A minibinder against a fungal RNase H domain

The starting design is a 64-residue minibinder that rests its first helix and several loops against an RNase H type-1 domain-containing protein from Omphalotaceae. Every structure and binding effect here is computed rather than measured.

Target: MGFWVCRGGKMLGYQCVVPGDATEPIFYFEALTVVSAILYAIEIPSVHRVFVFTDNTNTVDMFHSLKAKQLYNPLLLTVVDHAIRSSVQFRVGHIPGEENGIADALSRFDYVRILQLAPSIEIYNFTPPQLVLGAEKL

Starting design: MAVGIFVELYEDGELDPAPFENRDPERARRRAERYAREFFGDDIEVVPASLPGFPYPAFVVRKR

Computed backbone of the complex, before any changes:
């Protein structure tokens, strides 16, 4: 999983490993990356509006409609709850995969490609949020 | 595997630079403009910007 942001004239990249024993579909981790990026942005002082761009149209559609299968509902509820509490609006938009190279390279831990695309990027790890409505938290 | 994501942040009255990975300056400008209008409406200004270490056209969008 990987995302990046332009902030204060800098490029900041964030990455997290998908566990090798994960049972969730690839789409779950794409949605989890969107949630992680929005929650990161909510913690920034003075941020009121967040755009998240992805090359997956199904991800865009899910965060636009706020409707999903049961597996994905905890992700949607978590991000909406935090956005409401923080008075932050968010949008998820589509970009072509050819325009999402930096984030794709971050998600693959491909440091050669990351530095080719964004020579001055600062790279950090992130931890996905704990979901409030997860099954183990009944 | 997991797909990467680009995030753009809005602080009051101004975007941070919108550095889409697109070598066509006009196409990049139109994309920045389109998304900024969703928050600010039609009374916006799009200005070329420099983002160090980013080889593509970048733009700042601000409310007039």
């Amino acid at each position: 999983m990987g995302f990046w942001v332009c902030r204060g004239g800098k490029m900041l990249g964030y990455q997290c490993v998908v566990p090798g024993d994960a049972t969730e579909p690839i789409f779950y981790f794409e949605a989890l990356t969107v949630v992680s990026a929005i929650l990161y942005a909510i913690e920034i002082p003075s941020v009121h509006r967040v755009f998240v761009f992805t090359d997956n149209t199904n991800t865009v559609d899910m965060f636009h409609s706020l409707k999903a299968k049961q597996l994905y509902n905890p992700l949607l509820l978590t991000v909406v709850d935090h956005a409401i509490r923080s008075s932050v609006q968010f949008r998820v938009g589509h970009i072509p995969g050819e325009e999402n190279g930096i984030a794709d390279a971050l998600s693959r831990f491909d440091y050669v490609r990351i530095l080719q695309l964004a020579p001055s990027i600062e790279i950090y790890n992130f931890t996905p949020p704990q979901l409030v409505l997860g099954a183990e938290k009944l | 595997m997991a797909v990467g994501i680009f995030v753009e942040l809005y602080e009051d009255g101004e975007l941070d630079p919108a550095p889409f990975e697109n070598r066509d300056p006009e196409r990049a400008r139109r994309r920045a403009e389109r998304y900024a209008r969703e928050f600010f409406g039609d009374d916006i200004e799009v200005v070329p910007a420099s983002l160090p270490g980013f080889p593509y056209p970048a733009f700042v969008v601000r409310k007039r």

The binder's Y35, E38 and F39 cover the target sheet around F51, while its P17, P19, L51 and F54 lie against target W4, C6 and M11. Binder E21 hydrogen-bonds to the backbone of target G101 and I102, and binder R27 and R31 form salt bridges with target E99. The binder's first strand makes only faint contact.

Round 1 tries V3I+E8L+Y35I, and predicted binding is about unchanged. I3 settles against target I26, F29 and E30, and L8 pairs its backbone with target F51. However, I35 lacks the tyrosine hydroxyl and loses the bond to the target's H94 backbone, so gains and losses may cancel. The start remains the working design.

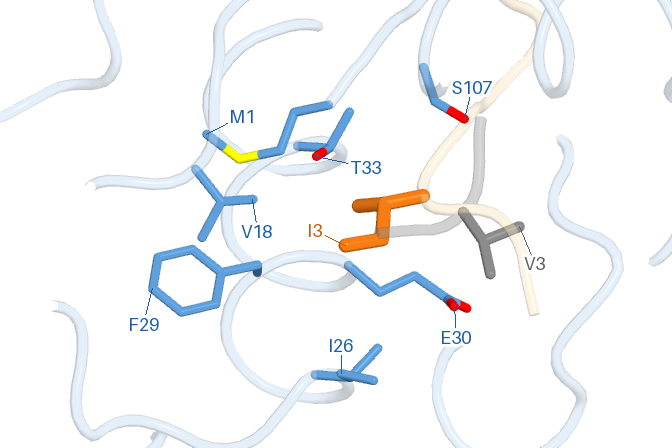
V3I near target I26, F29 and E30, with the old side chain gray, the new one orange and target residues blue. Here and below, any dashes link polar atoms that lie close in one sampled model; some don't hold up in repeat predictions, and the text doesn't count them.

In round 2, G4H+E8M+F40L scores level with the start and is not kept. H4 meets target W4, the backbones of H4 and M8 bond to target F53 and R49, and position 40 stays peripheral. Why the added contacts bring nothing is unclear.

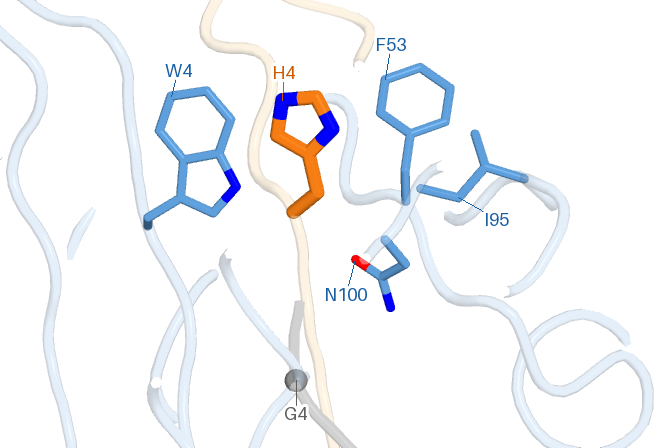
G4H with target W4, F53 and I95, the old binder laid onto the new pose.

Round 3, F6Y+E21Y+R31W, is strongly disfavored by the calculation and dropped. No reliable complex emerges, so there are no new contacts to read. The swaps remove the carboxylate beside target G101 and I102 and a salt bridge to target E99, either of which could matter.

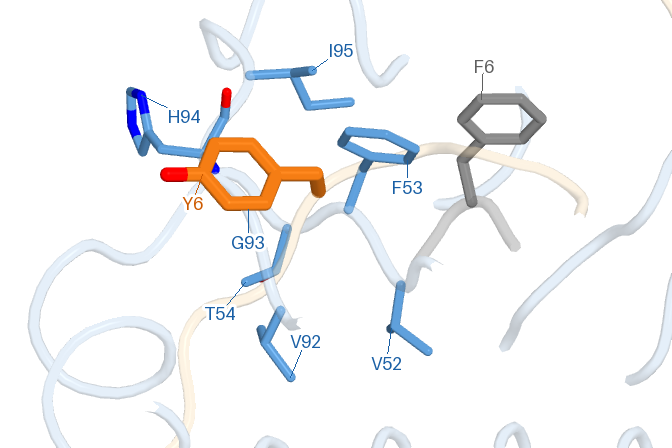
F6Y laid onto the earlier design's pose, near target F53, H94 and I95.

With F6E+D16E+R31N in round 4, the predicted effect is neutral and the start stays. E6 pairs with the target's F53 backbone, and the longer E16 reaches target R7 and G8. N31 keeps a hydrogen bond to target E99, suggesting that a charge at 31 is dispensable.

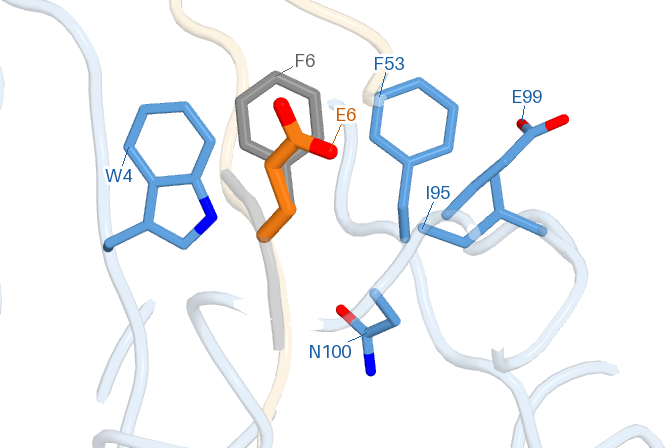
F6E beside target W4, F53 and I95.

Round 5 brings V7F+N22E, which makes no appreciable computed difference and is set aside. F7 lies against target F51 and F53, but E22 trades a hydrogen bond to target E99 for a close approach of like charges. That repulsion may offset the aromatic contact.

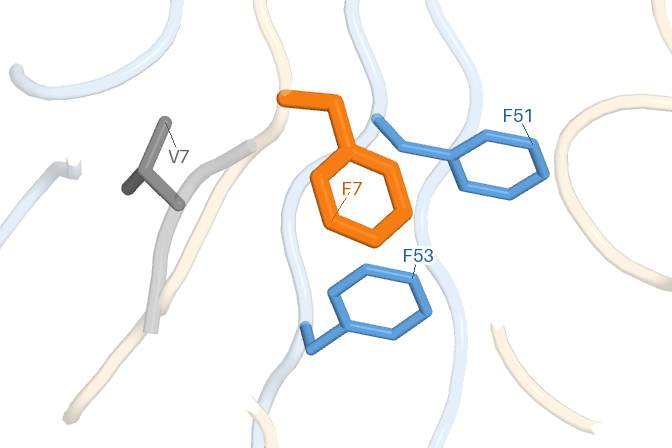
V7F with target F51 and F53, the old binder superposed on the new pose.

V3Y+G4T+R27N, in round 6, scores about the same as the start, which is retained. Y3 contacts target F29 and E30, and T4 hydrogen-bonds to target D55 and N100. N27 gives up the salt bridge to target E99, a loss this combination tolerates.

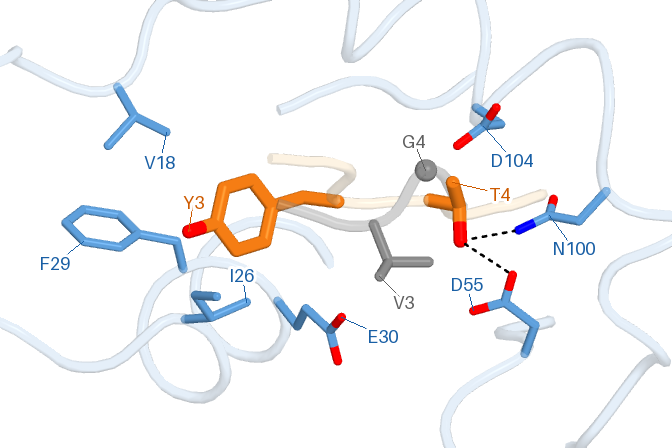
V3Y and G4T among target F29, E30, D55 and N100.

Round 7 tests V3Q+I5T+L51Y, and predicted binding holds steady. The backbones of Q3 and T5 bond to target G2, with T5 also bonding to target W4. Y51 keeps the leucine's contacts with target C6 and G9 but loses M11. Nothing is carried forward.

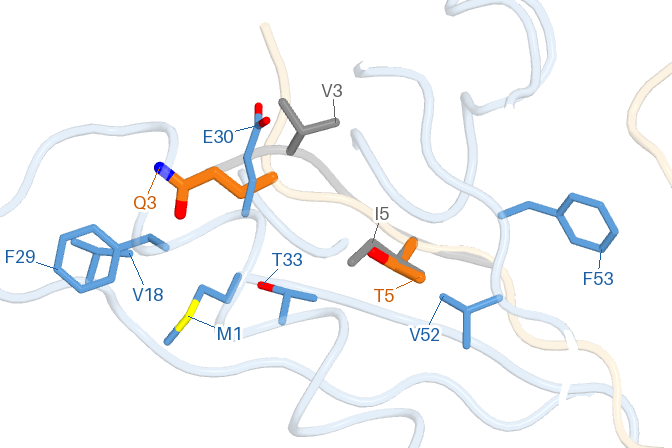
I5T and V3Q near target E30, T33 and V52.

For Y10F+N22I+E38Y in round 8, predicted binding is stronger. Where Y10 only grazed the target, F10 lies along target R49 and pairs with the H48 and R49 backbone. I22 still touches target E99, without the hydrogen bond, and Y38 still touches target F51. The binder's first strand now bonds to the target at several points, a plausible source of the gain, though no swap is isolated. This becomes the working design.

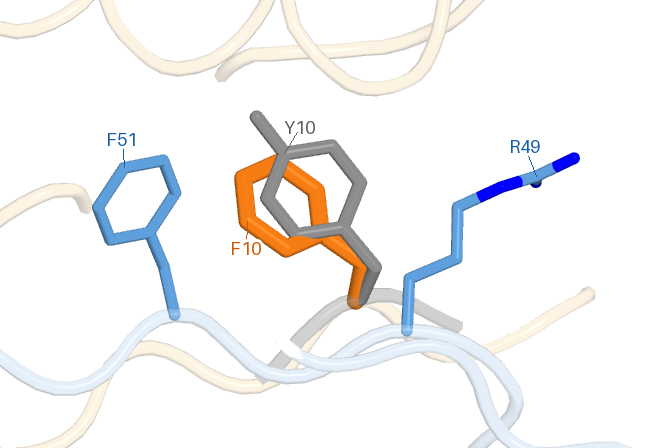
Y10F beside target R49 and F51.

Round 9 adds F6L+E8W, which is computed to be favorable and is carried forward. Both positions keep the backbone pairing they have in the working design. L6 retains the contacts with target W4 and F53 and adds I95, while W8 brings its indole against target F53. Nonpolar side chains probably suit this aromatic face of the sheet.

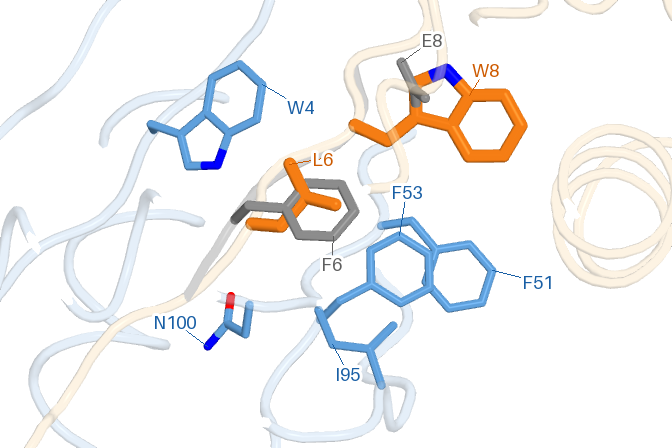
F6L and E8W with target W4, F51, F53 and I95.

The swaps in round 10 are V3W+F10W, and the predicted effect is negative. W10 sits much as F10 does. W3 gains target V18 but loses the valine's contacts with target F29, E30 and T33 and its backbone bond to S107, perhaps because the indole is too bulky to sit in the same place. The working design stands.

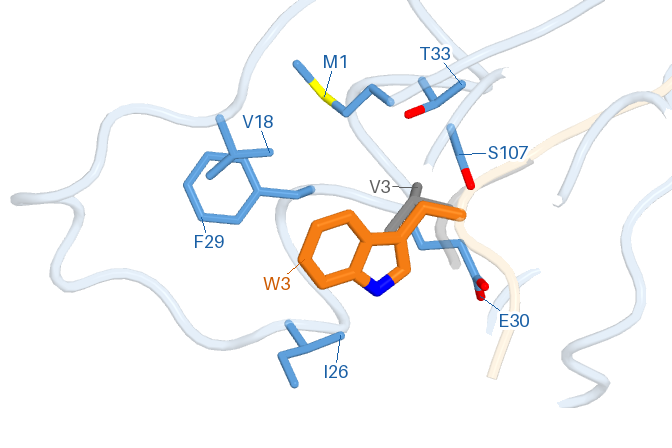
V3W among target V18, I26, F29 and T33.

In round 11, G4V+D16E+E21D scores far below the working design and is discarded. V4 adds contacts with target I95 and A103, but neighboring binder V3 loses its bond to target S107. The shorter D21 still bonds to target G101 but misses the I102 backbone. Since D16E was tolerated earlier, the swaps at 4 and 21 are the likelier causes.

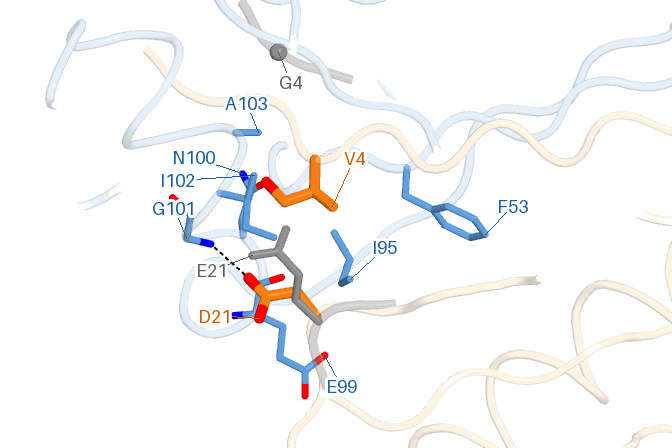
G4V and E21D near target I95, N100, G101 and I102, with the old binder overlaid on the new pose.

Round 12, A2S+V3R, is favored by the calculation and becomes the working design. A2 only touched target R108, whereas S2 hydrogen-bonds to target D55 and N100 and lies against D104. R3 gives up most of the valine's contacts, keeping target I26. A hydroxyl and a positive charge may suit this acidic neighborhood, although R3 forms no salt bridge in this model.

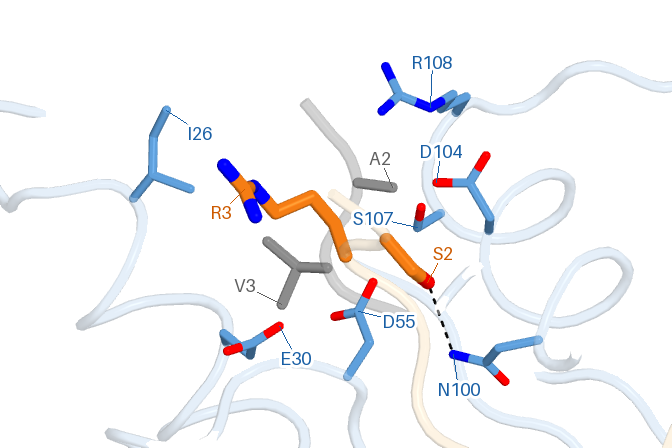
V3R and A2S near target I26, D55, N100 and D104.

With L9W+E21H+P52Y in round 13, predicted binding is much weaker, and the swaps are dropped. The binder cannot be placed with any certainty. L9 had fitted among target V5, R7, A41 and V47, where tryptophan may be too large, but the loss of binder E21 is another candidate.

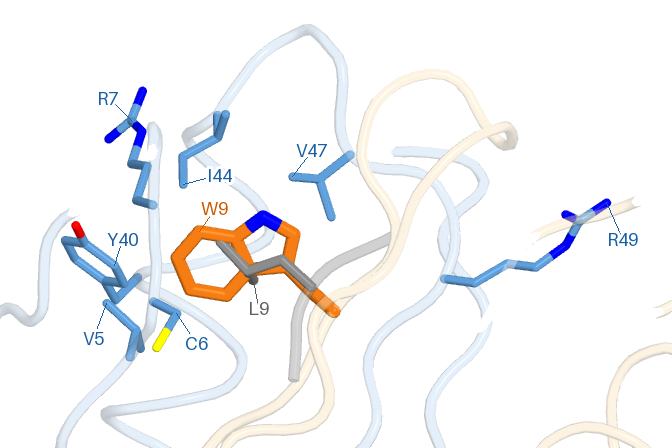
L9W with target V5, R7, Y40 and V47.

Round 14 tries L6F+E21L+Y38E, which is computed to be highly unfavorable and is not kept. F6 loses the leucine's contact with target I95, while E38 still touches target F51. L21 stays in place but cannot accept hydrogen bonds from the target's G101 and I102 backbone. That looks costly, as glutamate is well suited to the exposed amides at the start of a helix.

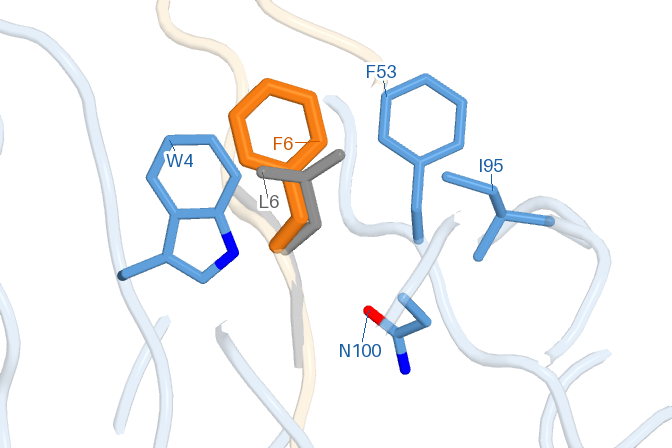
L6F beside target W4, F53 and I95.

F10Y+F39E, in round 15, has a large negative predicted effect, leaving the working design as it is. Y10 keeps its backbone pairing but loses contact with target F51. E39 forms salt bridges with target R49 and R91, yet gives up the ring's contacts with target V50, Q89 and F90. Exposed ion pairs seem a poor exchange for that broad nonpolar cover.

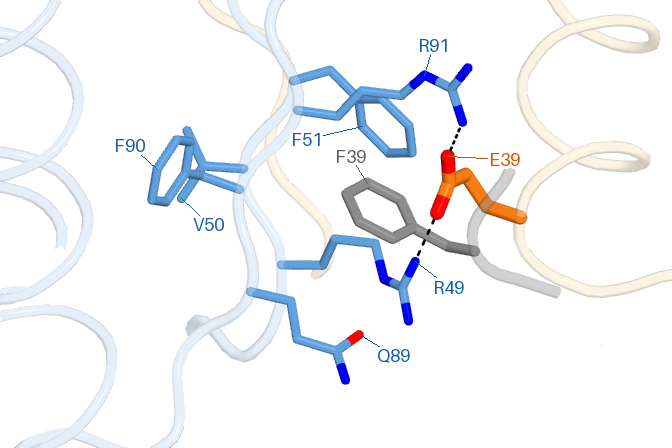
F39E among target R49, F51, Q89 and R91.

In round 16, E11L+D12Q+L51G is heavily disfavored by the calculation and set aside. L11 loses the salt bridge to target R7 and the hydrogen bond to S46, and Q12 loses the bonds to target S46 and H48. G51 has no side chain to cover target C6 and M11. With losses at separate sites, the blame cannot be divided.

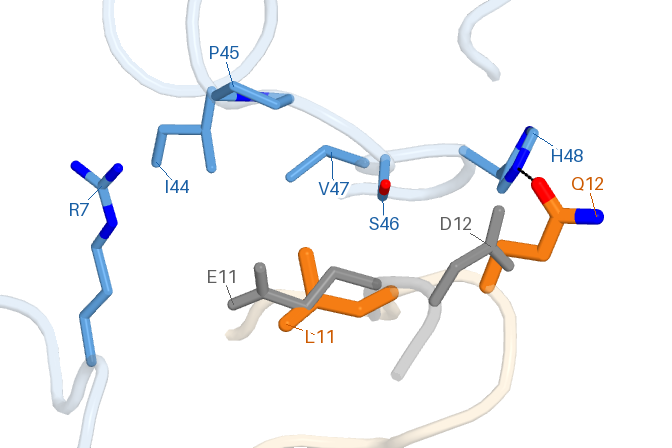
E11L and D12Q near target R7, S46 and H48.

Round 17 makes R27M+L51F+F54Y, which scores well below the working design and is dropped. M27 loses the salt bridge to target E99, F51 on the binder keeps the leucine's contacts, and Y54 keeps target M11 but loses W4 and I102. Earlier swaps removed that bridge and put a ring at 51 without an overall penalty, so suspicion falls on the new hydroxyl at 54.

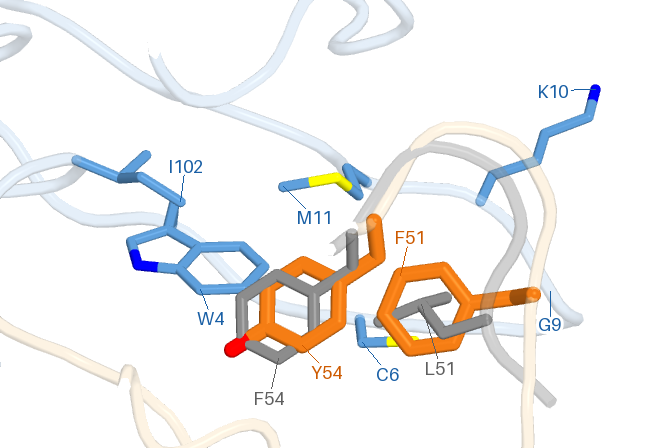
L51F and F54Y with target W4, C6, M11 and I102.

For I5V+V7I+Y38E in round 18, predicted binding is stronger, and the swaps are kept. Binder V5 holds its backbone pairing and exchanges target V34 for F53, while the longer I7 reaches target Y40 and V52. E38, the starting residue, touches target F51 as the tyrosine did. Binder R3 now contacts target D55 as well. A better fit of the strand's branched side chains is a plausible explanation.

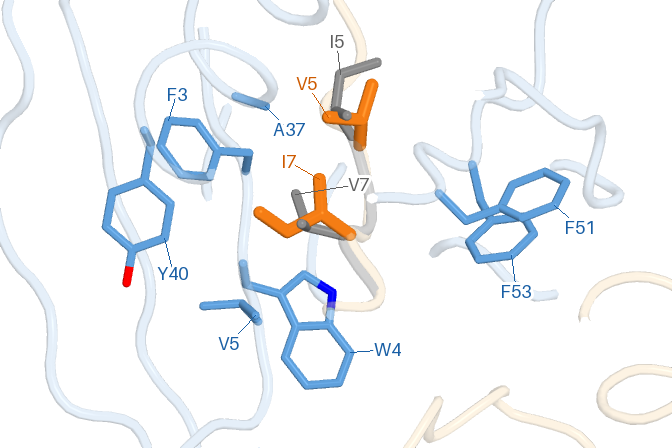
I5V and V7I among target F3, V5, Y40 and F53.

This last design is the best of the run and scores far above the start, with a confidently modelled interface. It carries A2S+V3R+I5V+F6L+V7I+E8W+Y10F+N22I.

Final design: MSRGVLIWLFEDGELDPAPFEIRDPERARRRAERYAREFFGDDIEVVPASLPGFPYPAFVVRKR

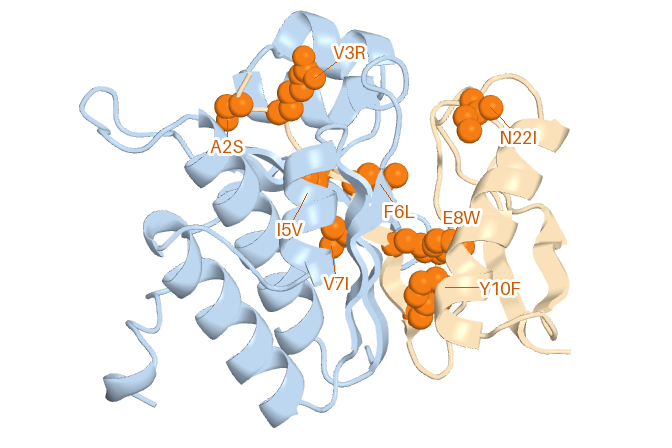
The final complex, target pale blue and binder pale orange, with side chains that differ from the start as orange spheres.

The predictions favor a binder whose first strand slots into the target's sheet, pairing with target G2 and W4 on one side and S46 to F53 on the other. Binder positions 5, 7 and 9 do best with aliphatic side chains facing target F3, V52 and V47. On the opposite face, leucine at 6 and aromatics at 8 and 10 cover target W4, F53 and R49. Polar residues suit the strand's ends: binder S2 and R3 near target D55, which R3 salt-bridges in the final model, and binder E11 and D12 near target R7, S46 and H48.

Beyond the strand, the calculation favors keeping binder E21 against the target's G101 and I102 backbone, F39 over target R49 to F51, and L51 and F54 on target M11. Every variant that replaces E21 scores far lower, though each carries other swaps too. Binder positions 27, 31 and 38 appear more forgiving. The changes to avoid, all inferred from combined swaps, are tryptophan at 3 or 9, a charge at 39, a hydroxyl on the ring at 54, and removal of the acids at 11, 12 and 21.